# Reading a minibinder interface, edit by edit

The target was a scytalone dehydratase-like domain-containing protein from leotiomyceta.

Target sequence: MTTTLTNSFEDERTFRDISFKWTIAWDKKDISTFLAIAAPEIVADYSELLVDGTATRAEPEAWFKRAFQHDQIGHPDLKTQHLLGACMFTRISETEARGDWQARAFHTRTHKDGHEAQWDVSSFVEHTYLKVDGVWKFGGWRPNTITANVGKFDDVVGLVK

Starting minibinder sequence: NRERRRQLRKARRAKRDAKRLYRQAMADIDAGADAAEVAERLLDGLWSLLKLLLFGVILEMRSRGDKDFDREVEKIMKEVRKLERRAERILREQ

This is the structural model for those sequences.
Amino acid sequence: MTTTLTNSFEDERTFRDISFKWTIAWDKKDISTFLAIAAPEIVADYSELLVDGTATRAEPEAWFKRAFQHDQIGHPDLKTQHLLGACMFTRISETEARGDWQARAFHTRTHKDGHEAQWDVSSFVEHTYLKVDGVWKFGGWRPNTITANVGKFDDVVGLVK
Amino acid sequence: NRERRRQLRKARRAKRDAKRLYRQAMADIDAGADAAEVAERLLDGLWSLLKLLLFGVILEMRSRGDKDFDREVEKIMKEVRKLERRAERILREQ
């Protein structure tokens, strides 16, 4: 029998807290919460959704500022909710663990004429947890499956009327 | 196959827009504009186009199983990412 390193209950509680704070940082556009949980380098890994793609590595402050600009996710009339469902944790090493999450991301954009547009994505997503100097941090995310894609990205983030 | 053509045109426009943004940014720096400020604005635009390509084109067409379409759009994404990495290098060197 091959035995994977197991997570303590305390560690898994910490992983859940980290992932929840990630959603709060995203949905409330809160850089302070993001920086408190982020590892020194984070990985935004969309490569599984691509035929021949690679992951993006970034310094967390620069990444957050770029991602949350007003013409991007940071637009004040763009409201989001990243709902995390059930999960399973796997210990990879003494310093690394993975969370396999059910997830749904809701996006609503209110346009100047009062029209509301919506874009919703259901997915399975991996979260990485890294122990850095004895403290668990958020290492990145990797969506690996899209199970629903309702509405249009262009209506909430791109050029909108 | 009207939708396929429409989405491919959208992706090709994104590539043209990325190249235009890059050329204008380089011209502005050559004309004496602050390289860090110009690189940040360029990165903002390129990031928007990369998200459009992934979420607005690739994910929109994913359920069709058209791997040739996906590869063509991903090739466009790689070209835009090359420009992004150049802009990041400019910013890093400031």

All structures and effects described here were computed, and none was measured in an experiment.

## Binder helices 2 and 3

Step 1 applied S48→Q/F55→D to the starting binder, which served as the first reference, the best design so far. On helix 2, S48 only grazed target Q72, while F55 nestled against target Y46, W119 and F153. What happened to predicted binding was that it fell sharply. The variant could not be placed reliably on the target. A charged aspartate would suit that aromatic cluster poorly, although the edit at 48 may have contributed.

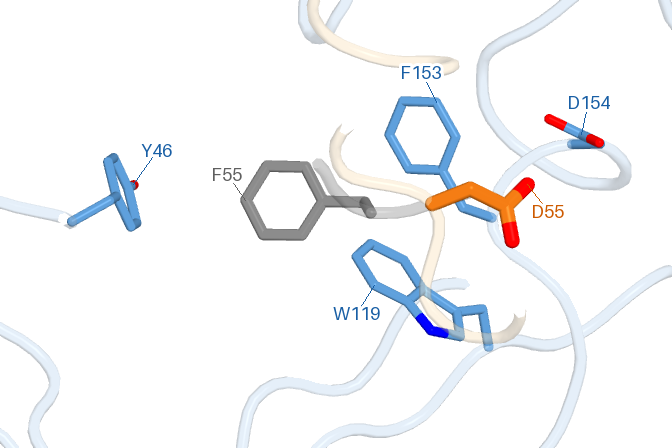
F55→D laid onto the reference pose near target Y46, W119 and F153, with the old side chain gray, the new one orange and target residues blue. These views use one predicted model apiece and draw its polar contacts as dashes; the text counts only contacts that most of the models share.

Step 2 was G56→W/M77→A. Binder G56 lay at the fringe of target F153 and D154, and M77, on helix 3, rested against target L50. In the prediction, this mutant looked like a long stride backward. No dependable bound structure emerged. Tryptophan may have been too large for a space occupied by glycine, and alanine would offer L50 much less surface than methionine.

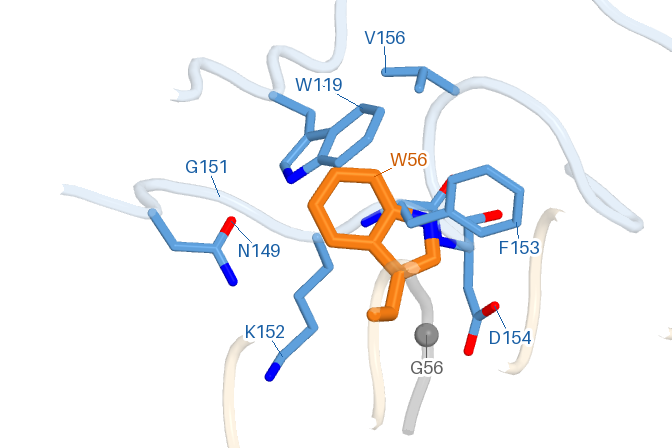
G56→W laid onto the reference pose near target W119, N149, F153 and D154.

Step 3 combined D44→E/R62→E/E74→P. Binder D44 hydrogen-bonded to target Q69, and R62 to the backbone of target L49. Binder E74 lay against target L50 and V51, bonding to the backbone of V51 and D52. The variant was predicted to bind far less tightly than the reference. Its position on the target was uncertain. Proline lacks the backbone NH that a helix relies on, so it may have distorted helix 3, but the other edits were also suspects.

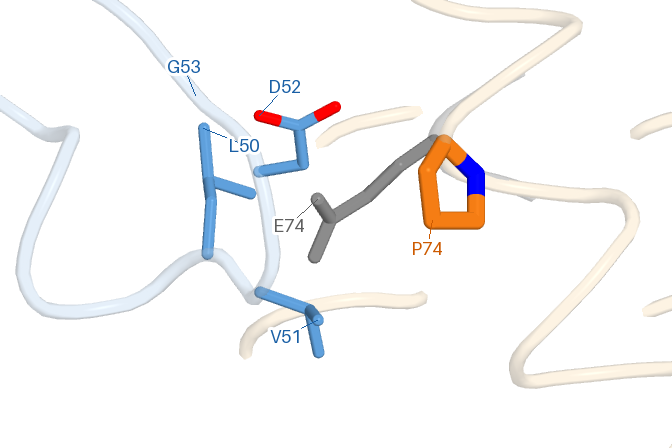
E74→P laid onto the reference pose beside target L50, V51, D52 and G53.

Step 4 introduced L43→F/R81→P. Binder L43 leaned on target R66, and R81 skimmed target T54, A55 and T56. Together the edits greatly weakened modelled binding. No convincing complex formed. Since R81 had little contact to lose, damage to the helix was a plausible cause, though the larger ring at 43 was not tested alone.

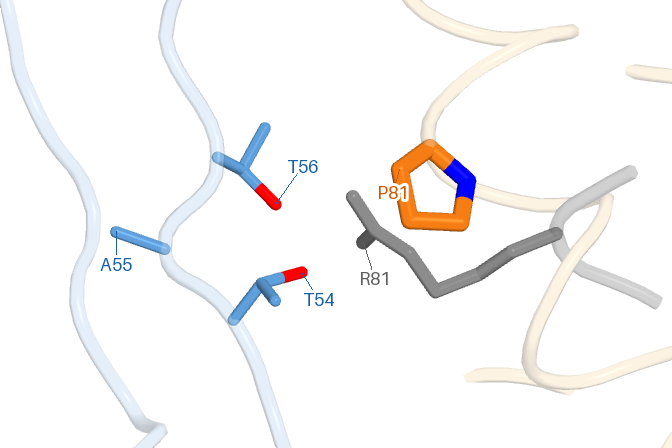
R81→P laid onto the reference pose near target T54, A55 and T56.

## The middle of helix 2

Step 5 was K51→I/F55→E/L59→K. Binder K51 touched target F153, F55 sat in the aromatic cluster, and L59 made a backbone hydrogen bond to target N149. With these edits, computed binding went down steeply. The variant had no trustworthy placement. As in step 1, an acid had replaced F55, suggesting that the cluster needed a nonpolar partner, although neither step isolated that edit.

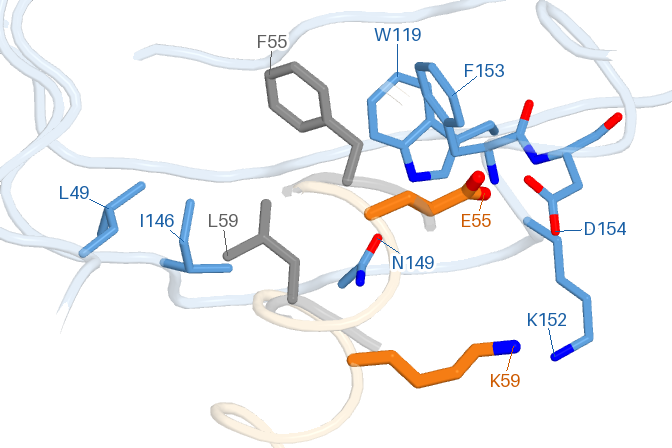
F55→E/L59→K laid onto the reference pose near target W119, I146, N149 and F153.

Step 6 paired S48→K/E60→S. Binder S48 had only marginal contact with target Q72, whereas E60 formed a salt bridge with target K152. The mutant looked like a large improvement in predicted binding and became the reference. K48 lay along target Q69 and Q72 and formed a salt bridge with D71, while S60 just brushed target N149. Binder E40 also gained a salt bridge to target R66. The new charge pairs may have outweighed the lost one, but the credit belonged to both edits jointly.

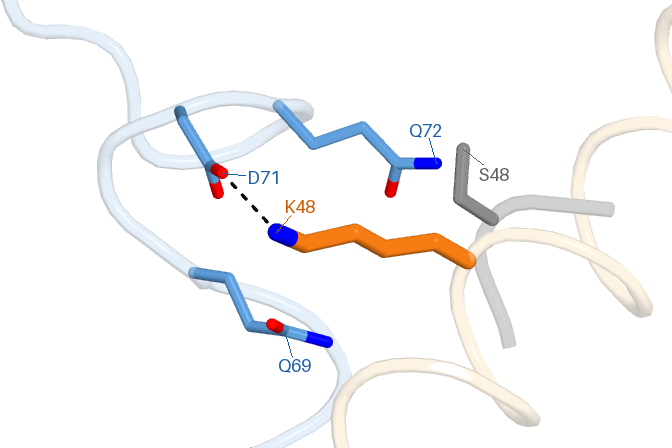
S48→K beside target Q69, D71 and Q72.

Step 7 tried K48→S/L52→Y. Binder K48 engaged the target loop at Q69, D71 and Q72, and L52 scarcely reached target F153 and D154. This variant was expected to bind less tightly than the reference, which was kept. S48 hydrogen-bonded to both glutamines and Y52 met D154, but the D71 salt bridge was gone. Farther away, binder M77 lost target L50, and binder E74 sat close to the like-charged target D52. Any of these costs could have offset the new contacts.

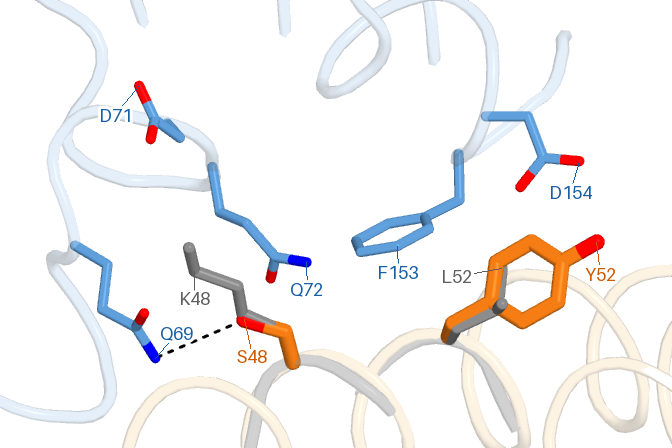
K48→S/L52→Y with target Q69, D71, Q72, F153 and D154.

Step 8 made D44→P/K48→T/K51→H. In the reference, binder D44 paired with target R66 and bonded to Q69, and K48 paired with target D71. Binder K51 hydrogen-bonded to target Q72 and the backbone of R66 and A67. These edits severely weakened predicted binding. No reliable arrangement was found, perhaps because they removed much of a polar network while putting proline into helix 2.

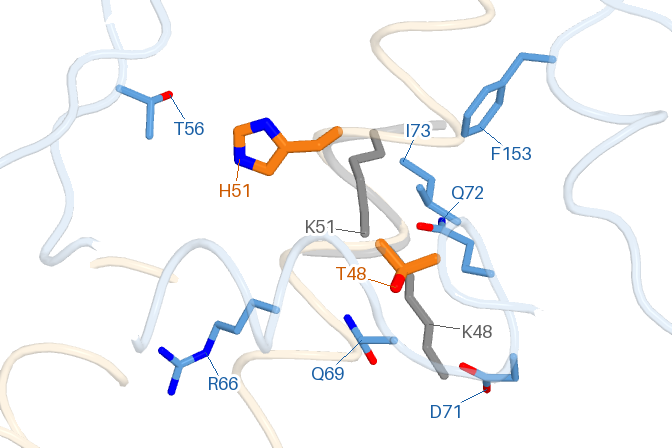
K48→T/K51→H laid onto the reference pose near target R66, Q69, D71 and Q72.

Step 9 was W47→F/K48→S/K51→W. Binder W47 rested on target W63 and R66, K48 paired with target D71, and K51 made its polar contacts with target R66, A67 and Q72. What happened to modelled binding was that it rose, and this variant, still carrying S60, became the reference.

W51 fitted against target W26, W63, A67, I73 and F153. F47 touched target W63, R66 and A67, and S48 hydrogen-bonded to target Q69 and Q72. Binder K10, L52 and L59 gained packing against target D154, F153 and I146, respectively, while K78 eased away from target D52. A broad ring filling a hydrophobic pocket was an attractive explanation, though the smaller ring at 47 may have helped too.

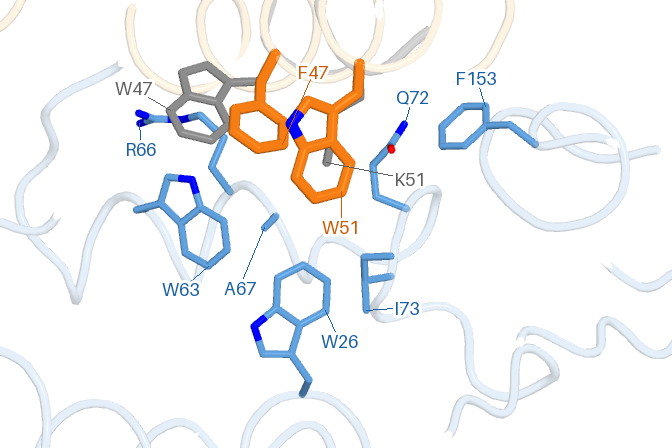
W47→F/K51→W among target W26, W63, R66, A67, I73 and F153.

## Helix 3 and the target loop at L50

Step 10 introduced E74→I/K78→N. Binder E74 touched target L50 and V51 and hydrogen-bonded to the backbone of V51, D52 and G53, despite the nearby D52 charge. Binder K78 hardly contacted D52. The variant was predicted to bind less tightly than the reference. I74 preserved the packing without the hydrogen bonds, and N78 found no steady partner. Binder L52 and R71 also lost target F153 and V51, respectively. Glutamate's grip on the loop backbone may have been worth more than the repulsion cost.

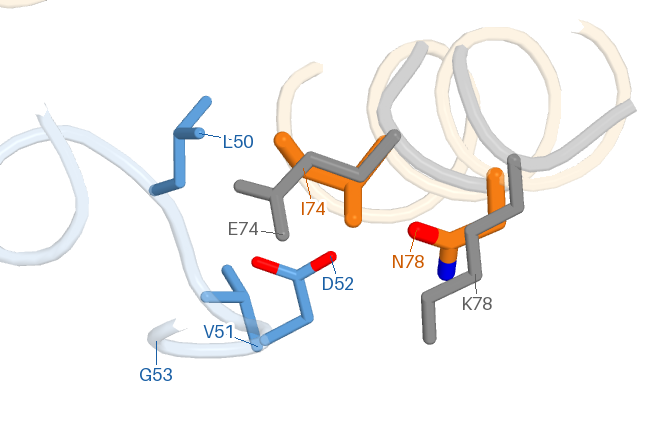
E74→I/K78→N beside target L50, V51, D52 and G53.

## The aromatic core

Step 11 combined F47→M/F55→H/R81→P. Binder F47 lay on target W63, R66 and A67, F55 occupied the aromatic cluster, and R81 now hydrogen-bonded to target T56. Computationally, the mutant looked like a major setback. Its binding geometry was unresolved. Poorer hydrophobic packing and a proline in helix 3 were both plausible causes.

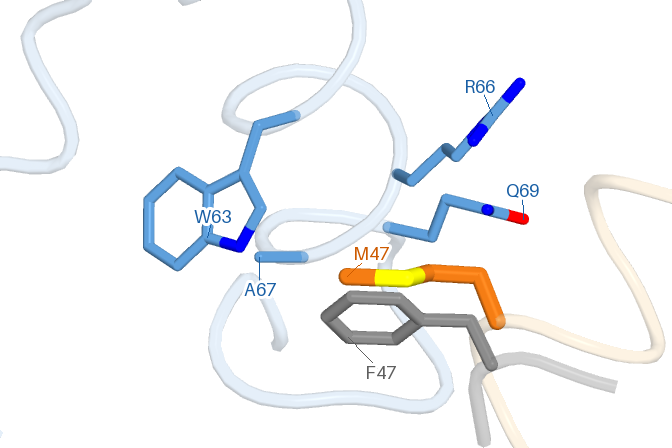
F47→M near target W63, R66, A67 and Q69.

Step 12 was L43→H/F47→W. Both binder residues touched target R66, and F47 also met target W63 and A67. The pair weakened predicted binding, so the reference stood. H43 added a hydrogen bond to R66 and W47 kept the same partners as F47. However, binder E40 lost its R66 salt bridge, and S48 lost its packing against target Q72. The altered side chains may have disturbed their neighbours more than the new bond could repay.

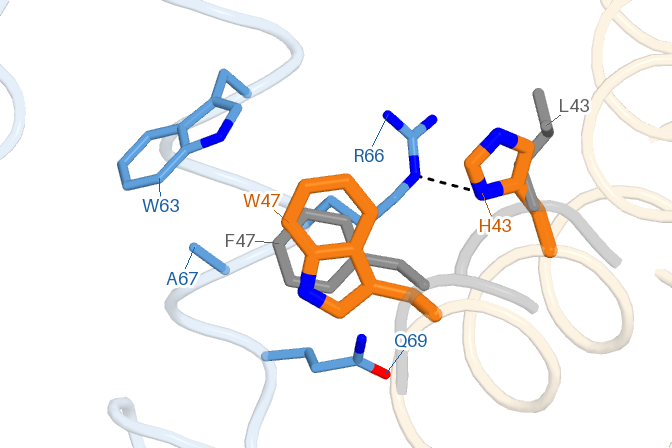
L43→H/F47→W beside target W63, R66, A67 and Q69.

Step 13 tried W51→I/V57→A. Binder W51 spanned target W26, W63, A67, I73 and F153, while V57 had no persistent target contact. With these edits, computed binding went down. Of those partners, I51 reached only F153, and new contacts elsewhere, including binder L59 with target W119, did not compensate. This supported the value of a large ring at 51, although A57 might have affected the binder's own fold.

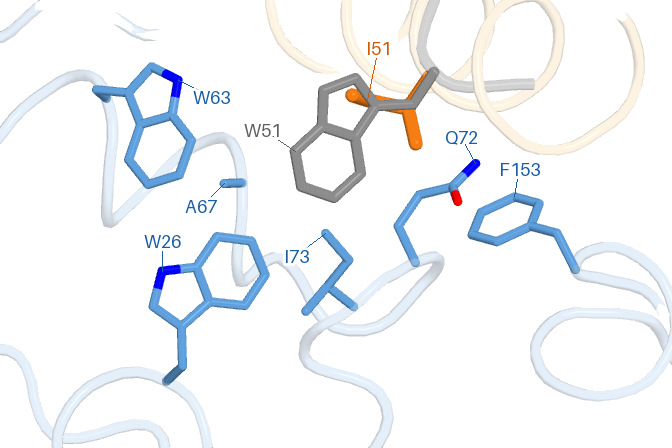
W51→I among target W26, W63, A67, I73 and F153.

## The polar rim

Step 14 paired D44→E/R62→M. Binder D44 engaged target R66 and Q69, and R62 lay against target L49. This mutant looked far worse than the reference in the prediction. It could not be positioned with confidence. Glutamate preserved the charge at 44 but lengthened the side chain, and methionine removed the charge at 62. Either could have mattered, and step 3 had also changed both positions together.

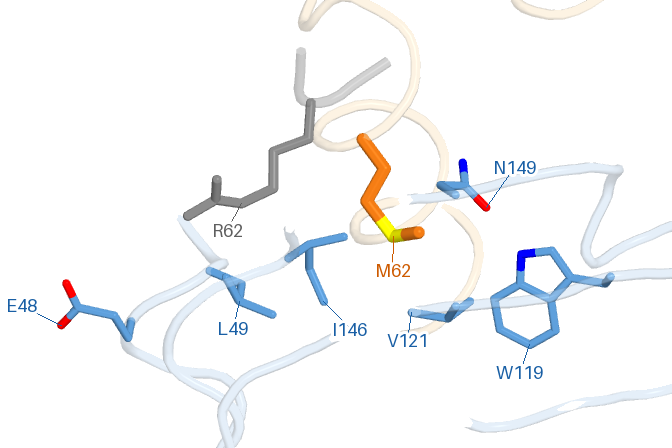
R62→M near target E48, L49, W119, V121 and I146.

Step 15 made K10→Y/L43→E/E74→N. Binder K10, on helix 1, formed a salt bridge with target D154, L43 touched target R66, and E74 held the target loop from L50 to G53. The variant was predicted to bind much less tightly than the reference. Y10 touched target D154 and L159 without a salt bridge, and N74 retained only packing against V51. E43 paired with R66, binder E40 switched to target K65, and W51 lost target I73. Binder E3 and R6 gained salt bridges too, so the contacts did not fully explain so large a drop. As in step 10, losing the loop hydrogen bonds may have contributed.

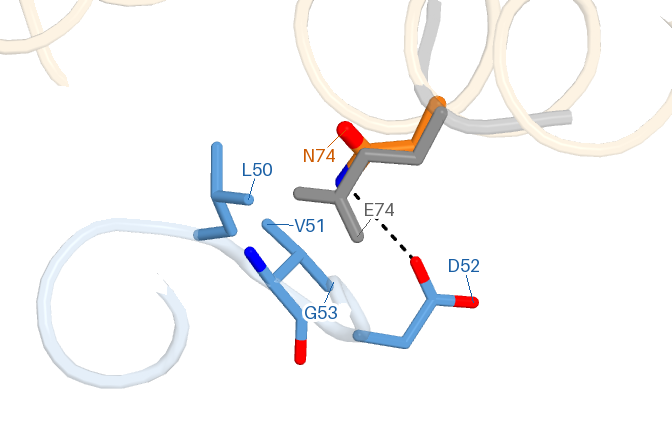
E74→N beside target L50, V51, D52 and G53.

## The whole interface

The best design came from step 9. It differed from the start by W47→F/K51→W/E60→S and was predicted to bind far better, with a confidently modelled interface.

Final sequence: NRERRRQLRKARRAKRDAKRLYRQAMADIDAGADAAEVAERLLDGLFSLLWLLLFGVILSMRSRGDKDFDREVEKIMKEVRKLERRAERILREQ

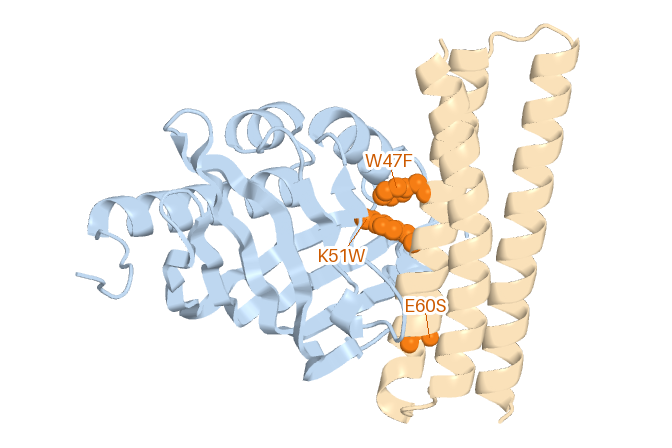
The whole final complex, with the target pale blue, the binder pale orange and the side chains that differ from the start as orange spheres.

The predictions favored an aromatic core on binder helix 2: phenylalanine at 47 against target W63, tryptophan at 51 reaching target W26 and I73, and phenylalanine at 55 among target Y46, W119 and F153. Nonpolar binder residues L54, I58, L59 and M77 extended that surface.

Around the core, they favored leucine at 43 and acids at 40 and 44 beside target R66, lysine at 10 opposite target D154, arginine at 62 against target L49, and glutamate at 74 to hold the target loop backbone. Both lysine and serine at 48 appeared in improved designs, each alongside serine at 60.

They disfavored variants with prolines in the helices, acidic or polar replacements at 55, tryptophan at 56, or isoleucine at 51, and extra salt bridges did not guarantee a gain. Because every step changed several residues, these preferences were better supported in combination than for any single position.